Client: The target is a winged helix-turn-helix transcriptional regulator from Granulicella.

Target sequence: MAKSKKNRIDWAEANAACEALTEQQDSLTRDIVTRLAEKWTLWALAELAEAEGPLRFSRLMERVEGVSQKSLTKVLRQLERDGLVTRTVFAEVPPRVEYAITDLALEMLELVHPLWRWTTINIAKFEAAHAGYDRGHGR

Starting minibinder: ELTAAEYLEDEDASLEERLSALIEVLAEALDAGDEESREYAEDAYYEYGWQFVFEYDDDFDEDYSEEEAEEFLLAHMTPEDREIYERFRQ

Predicted starting complex, target first:
Amino acid sequence: MAKSKKNRIDWAEANAACEALTEQQDSLTRDIVTRLAEKWTLWALAELAEAEGPLRFSRLMERVEGVSQKSLTKVLRQLERDGLVTRTVFAEVPPRVEYAITDLALEMLELVHPLWRWTTINIAKFEAAHAGYDRGHGR
Amino acid sequence: ELTAAEYLEDEDASLEERLSALIEVLAEALDAGDEESREYAEDAYYEYGWQFVFEYDDDFDEDYSEEEAEEFLLAHMTPEDREIYERFRQ
């Protein structure tokens, strides 16, 4: 039951959806998609999705192995701004801050995971394409 | 009159006010003396410390080290706050 035919996408519908966006909405759409490709963003979201509850900063940092405090802070601020993570401050002494994934982010991960898996399955094809291109331009 | 947590979250407050609130959090953890309080204070320090560098340091460079970030924060502490900070860090 594989999709073997070309042009399975309804391009008229896809184009209409894009044309319905304002210039600012279109820019934001591109920004959101681009940010998910950034080094630590997808990993942080995946760890929050896998957790059995909210995580405080240091616990998330342990799960995203190798991330710096600087990078993780930057990622979490952007994810909160995008509505993909909630940040809850409990005004205790000292204050406790916890991060949790949102339903919107879970929906997004369900869409991204198949693309990531497809890429890994096809990695040899990309390597072959790079080699072919580089031979044609190395001369 | 805002609590320390409220100042930390107040983007309209000055760097000095927010940083003083952060140091108050560290002082409270030192007074409490238990490991859990210290761990939460460390989370706050790393998280808000970098937020303040990102928001207030006009010379911020993407290659900033933790030492460079610390130097920026130290430059905006009162002598009293710096003493508390140094006790917390060791």

Consultant: All structures and binding effects here are computed, not measured.

Client: What happens to predicted binding if we go with binder Gln51 to Arg?

Consultant: It improves greatly, and this becomes the template. Gln51, in helix 3, rests against the target's Arg77. Arginine also reaches the target's Arg87 and forms a salt bridge with its Glu80. The added reach and charge pairing may outweigh repulsion from the two arginines.

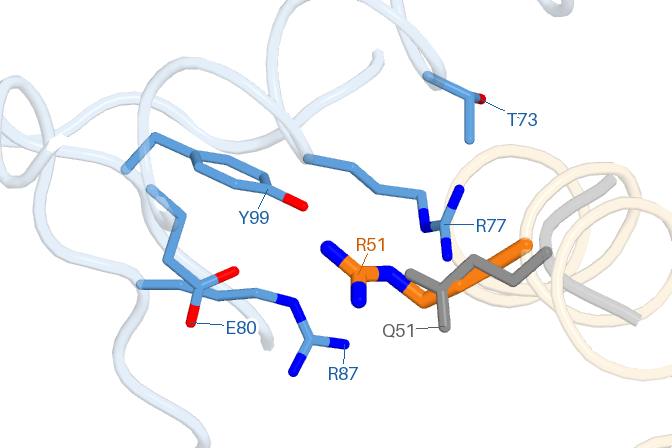
Gln51 to Arg near the target's Arg77, Glu80 and Arg87, with the old side chain gray, the new one orange and target residues blue. Here and below, any dashes link polar atoms that lie close in one sampled model; a bond that most other predictions lack is treated as absent in the text.

Client: Up, down or flat: how does Glu28 to Gln with Glu62 to Asp affect predicted binding?

Consultant: Flat, so the template stays. Either residue at 28, in helix 2, only grazes the target's Val93. In the binder's loop, Asp62 keeps glutamate's salt bridge to the target's Lys74 and backbone hydrogen bond to Lys70.

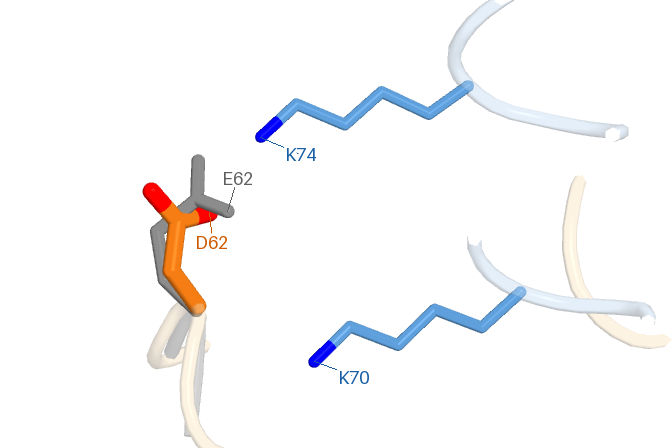
Glu62 to Asp beside the target's Lys70 and Lys74.

Client: If Glu28 to Gln and Tyr40 to Ile were the only differences from the template, would predicted binding remain the same?

Consultant: No, it would increase, and both carry forward. Gln28 now lies against the target's Val93 and Pro94. Ile40, in helix 3, keeps tyrosine's contacts with the target's Arg56 and Pro94 and adds Arg96. A compact hydrophobic side chain may fit this loop better, though the gain could need both mutations.

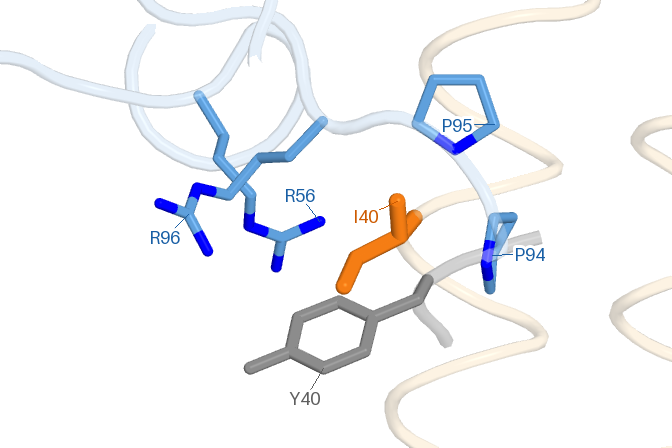
Tyr40 to Ile among the target's Arg56, Pro94 and Arg96.

Client: What if we go with Asp63 to Glu?

Consultant: Predicted binding is roughly unchanged, and we keep the template. Both acids at this loop position merely brush the target's Lys70.

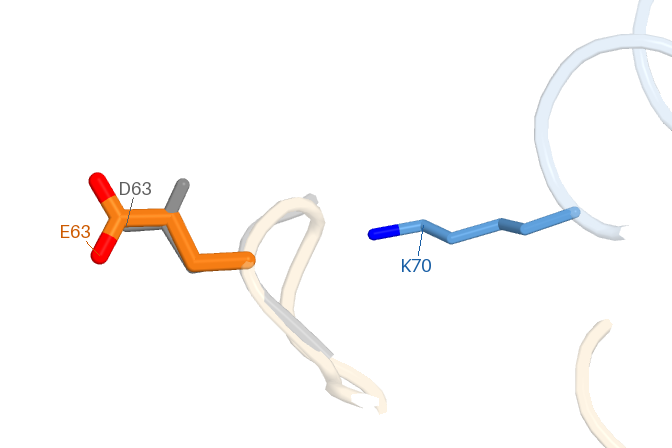
Asp63 to Glu near the target's Lys70.

Client: Up, down or flat for Arg51 to Ser with Asp63 to Ser?

Consultant: Down, in the prediction, so neither is kept. Ser51 hydrogen-bonds to the target's Arg77 but loses arginine's contacts with Glu80 and Arg87. Position 63 stays marginal, so the shorter reach at 51 is the likelier cause.

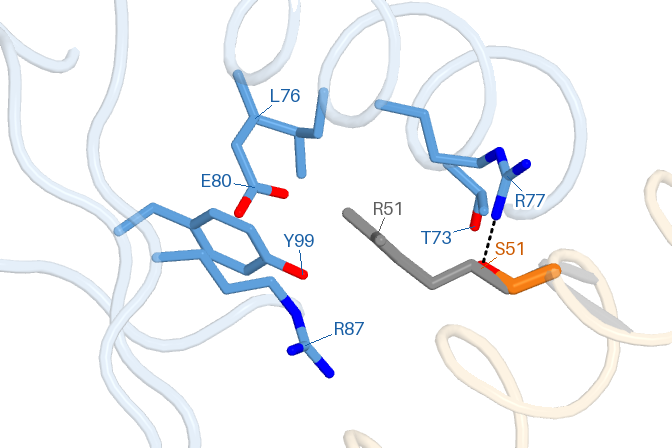
Arg51 to Ser near the target's Arg77, Glu80 and Arg87.

Client: With only Tyr46 to Trp, would predicted binding remain the same?

Consultant: Yes, about the same, and Tyr46 stays. Both rings lean from helix 3 onto the target's Gln69, and the larger finds no new partner.

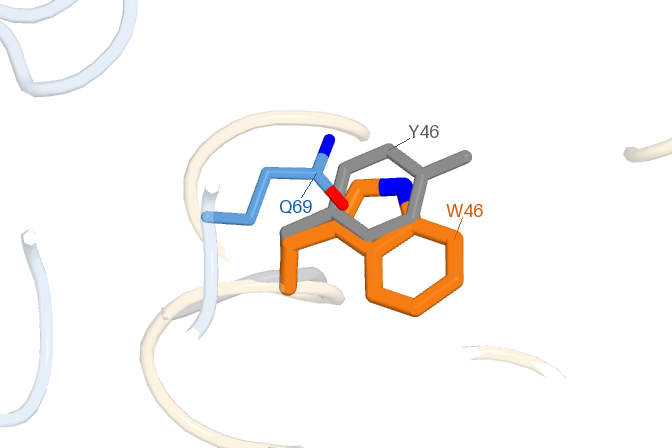
Tyr46 to Trp beside the target's Gln69.

Client: What happens with Glu39 to Asp?

Consultant: Little changes in predicted binding, so the template stands. Glu39, in helix 3, forms salt bridges with the target's Arg56 and Arg59, whereas aspartate hardly reaches Arg56. Those bridges appear dispensable, perhaps because water competes for them.

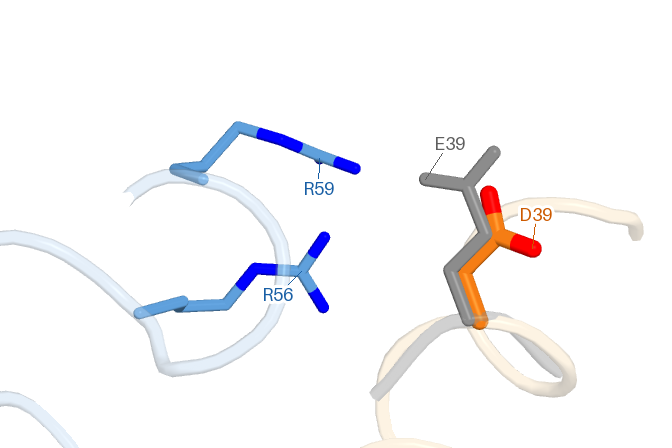
Glu39 to Asp near the target's Arg56 and Arg59.

Client: Up, down or flat for Asp43 to Gln with Glu47 to Asp?

Consultant: Sharply down, as modelled, and both are dropped. In helix 3, Gln43 retains hydrogen bonding to the target's Ser58 but loses aspartate's salt bridge to Arg56. Glu47 pairs with the target's Arg87, hydrogen-bonds to Tyr99 and touches Phe57; Asp47 trades all that for contact with Val97. Lost charge at 43, lost reach at 47, or both could be responsible.

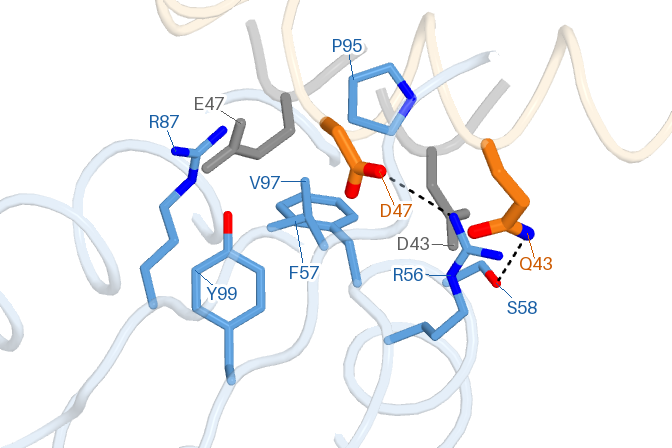
Asp43 to Gln and Glu47 to Asp near the target's Arg56, Ser58, Arg87 and Tyr99.

Client: Would predicted binding remain the same with Ala32 to Leu and Phe60 to Tyr?

Consultant: No, it would increase, giving a new template. Neither original residue touches the target consistently. Leu32, in helix 2, now meets the target's Val93, a natural hydrophobic pairing, while Tyr60 in the loop rests against its Lys70. Either added contact could account for the gain.

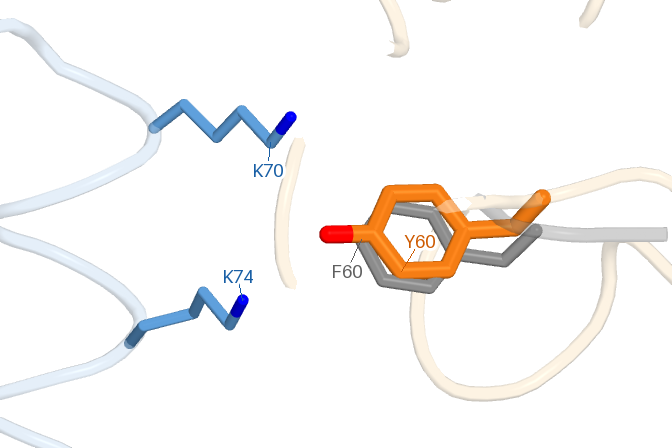
Phe60 to Tyr near the target's Lys70 and Lys74.

Client: What happens if we go with Glu66 to Asp?

Consultant: Essentially nothing, by the prediction, and Glu66 stays. It sits in helix 4 and only skims the target's Gln69, so aspartate gives up little by losing touch.

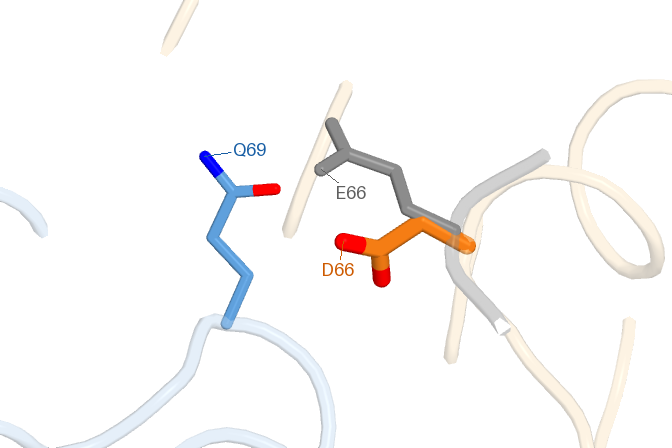
Glu66 to Asp near the target's Gln69.

Client: Up, down or flat for Ala41 to Val with Glu62 to Asp?

Consultant: Far down in the prediction, with no reliable binding arrangement, so we keep the template. Asp62 was tolerated earlier, which casts suspicion on Val41. Ala41, in helix 3, just grazes the target's Pro94, and a branched side chain might crowd that spot or disturb the binder's fold. There are no dependable contacts to confirm this.

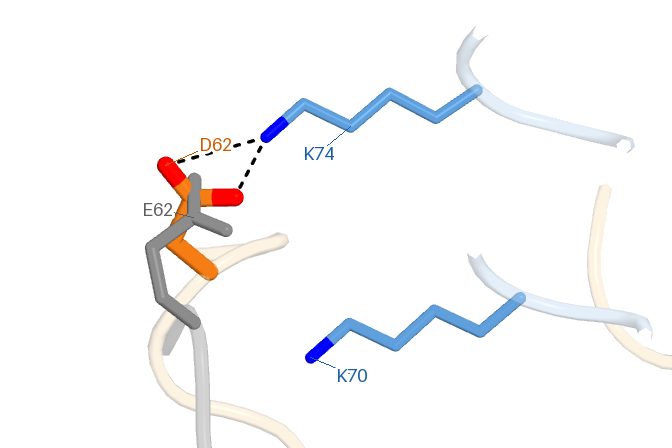
Glu62 to Asp with the target's Lys70 and Lys74.

Client: Would predicted binding remain the same with Asp43 to Asn and Glu66 to Asp?

Consultant: No, it would fall steeply, and neither is adopted. Asp66 was neutral alone and remains peripheral, pointing to position 43. Asparagine keeps the hydrogen bonds to the target's Ser58 but cannot form the salt bridge with Arg56. As with glutamine, the missing negative charge looks costly.

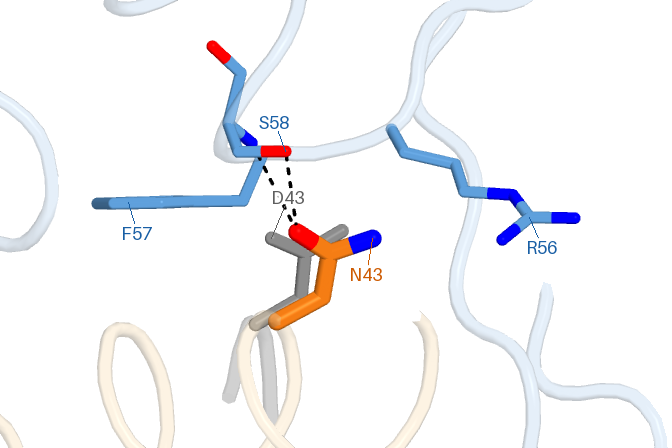
Asp43 to Asn beside the target's Arg56, Phe57 and Ser58.

Client: What happens with Val25 to Phe?

Consultant: Predicted binding gets much weaker, and Val25 stays. Valine, in helix 2, sits against the target's Pro95. With phenylalanine the binder has no trustworthy placement, plausibly because the ring is too bulky there.

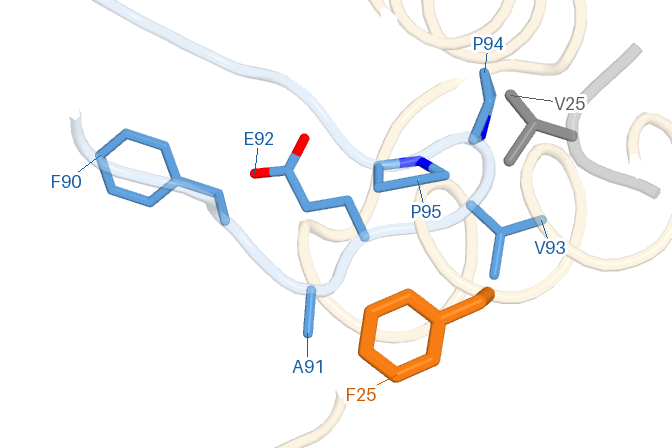
Val25 to Phe, overlaid on the earlier design's pose, by the target's Val93, Pro94 and Pro95.

Client: Up, down or flat for Tyr46 to Trp with Tyr48 to Gln?

Consultant: Predicted binding is well down, so the template holds. Trp46 still contacts the target's Gln69 and was tolerated before, implicating position 48 in helix 3. Tyr48 hydrogen-bonds to the target's Arg87 and lies against both it and Val97; glutamine scarcely touches Arg87. The binder's Glu9 also loses its salt bridge to that arginine.

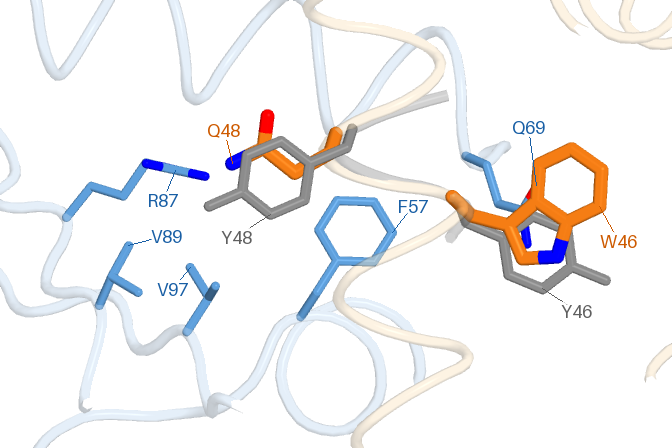
Tyr46 to Trp and Tyr48 to Gln near the target's Gln69, Arg87 and Val97.

Client: Would predicted binding remain the same with Tyr46 to Thr and Glu66 to Arg?

Consultant: Yes, roughly, and the template is unchanged. Thr46 keeps contact with the target's Gln69 and adds Phe57, so a ring seems unnecessary. Position 66 only brushes Gln69 with either charge.

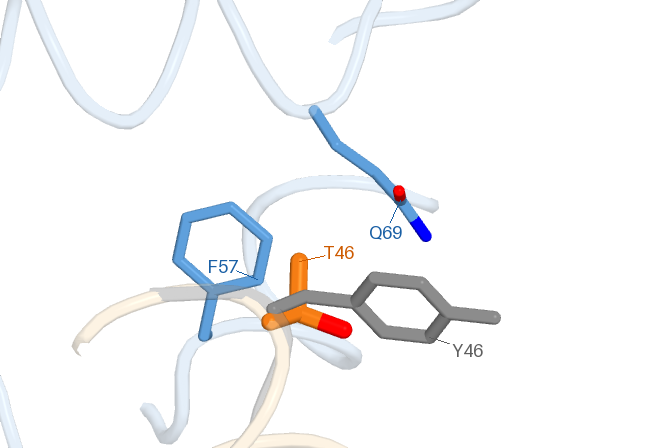
Tyr46 to Thr near the target's Phe57 and Gln69.

Client: What happens if we go with Tyr48 to His and Arg51 to Glu?

Consultant: Predicted binding gets weaker, so both are set aside. His48 loses tyrosine's hydrogen bond to the target's Arg87 and its contact with Val97. Glutamate might seem suited to the target's arginines, yet Glu51 only grazes Thr73 and Arg77, where Arg51 lies along Arg77 and Arg87. Either loss of contact could matter.

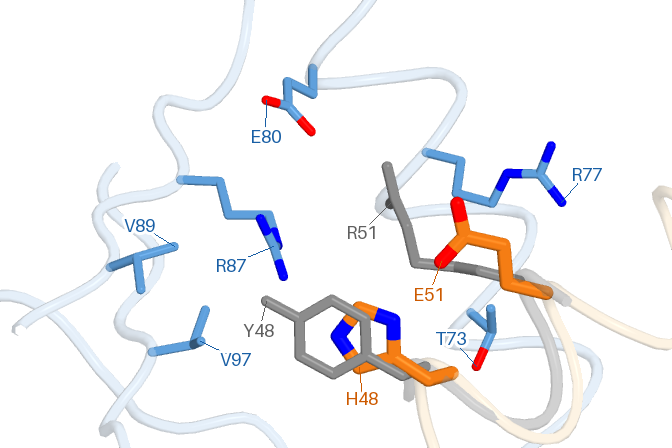
Tyr48 to His and Arg51 to Glu near the target's Arg77, Arg87 and Val97.

Client: Up, down or flat for Ile40 to Trp with Tyr48 to Glu?

Consultant: Strongly down, as computed, and neither is kept. Trp40 still touches the target's Arg56 and Arg96 but exchanges Pro94 for Glu98. Glu48 gains a salt bridge to the target's Arg87 while losing tyrosine's packing, and the binder's Glu9 loses its own bridge there. Charge may be a poor substitute for the ring, though Trp40 could share the blame.

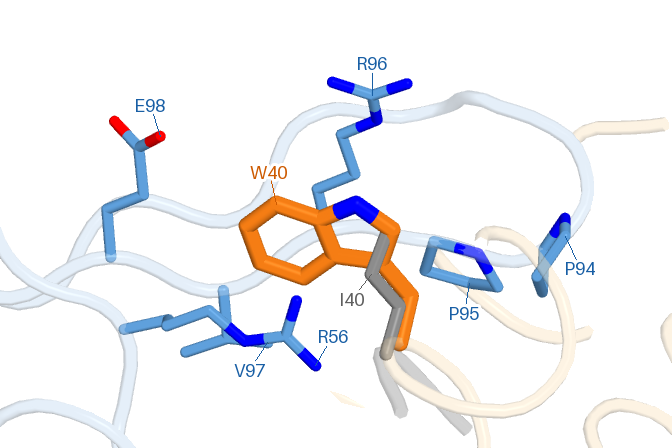
Ile40 to Trp near the target's Arg56, Pro94, Arg96 and Glu98.

Client: Which design is best overall?

Consultant: The one carrying Gln51 to Arg, Glu28 to Gln, Tyr40 to Ile, Ala32 to Leu and Phe60 to Tyr. It is predicted to bind far better than the start, with a confidently modelled interface.

Final sequence: ELTAAEYLEDEDASLEERLSALIEVLAQALDLGDEESREIAEDAYYEYGWRFVFEYDDDYDEDYSEEEAEEFLLAHMTPEDREIYERFRQ

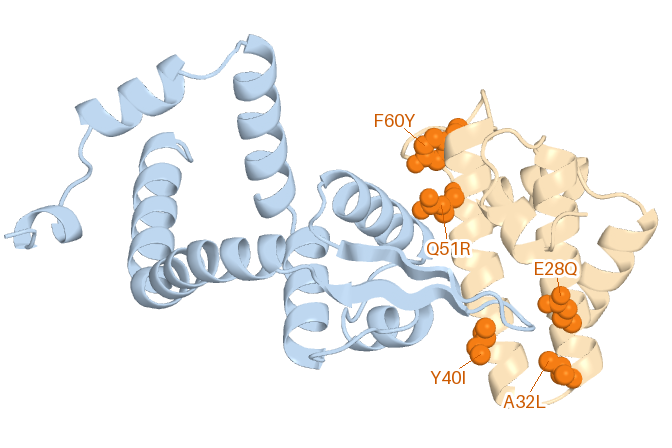
The final complex, with the target pale blue, the binder pale orange and side chains that differ from the start as orange spheres.

Client: What does this target want from a binder?

Consultant: The predictions favor acids on helix 3 that meet the target's arginines: Asp43 for Arg56 and, less directly tested, Glu47 for Arg87. They favor Tyr48 against the target's Arg87 and Val97, and a long arginine at 51 despite the neighboring positive charges. Arg51's bridge to the target's Glu80 is absent from the final model, so packing may be its steadier contribution.

Around the target's loop from Val93 to Pro95, they favor modestly sized side chains: Val25, Gln28, Leu32, Ile40 and probably Ala41. The target's Lys70 is met by the binder's Tyr60 and by Trp50 and Phe54, which were never varied, while either acid at 62 pairs with the target's Lys74. Binder positions 39, 46, 63 and 66 look tolerant.

The predictions argue against neutralizing Asp43, replacing Tyr48, shortening 47 or 51, and adding bulk at 25 or 41. Only the warning at 25 rests on a lone mutation; the rest are inferred from pairs.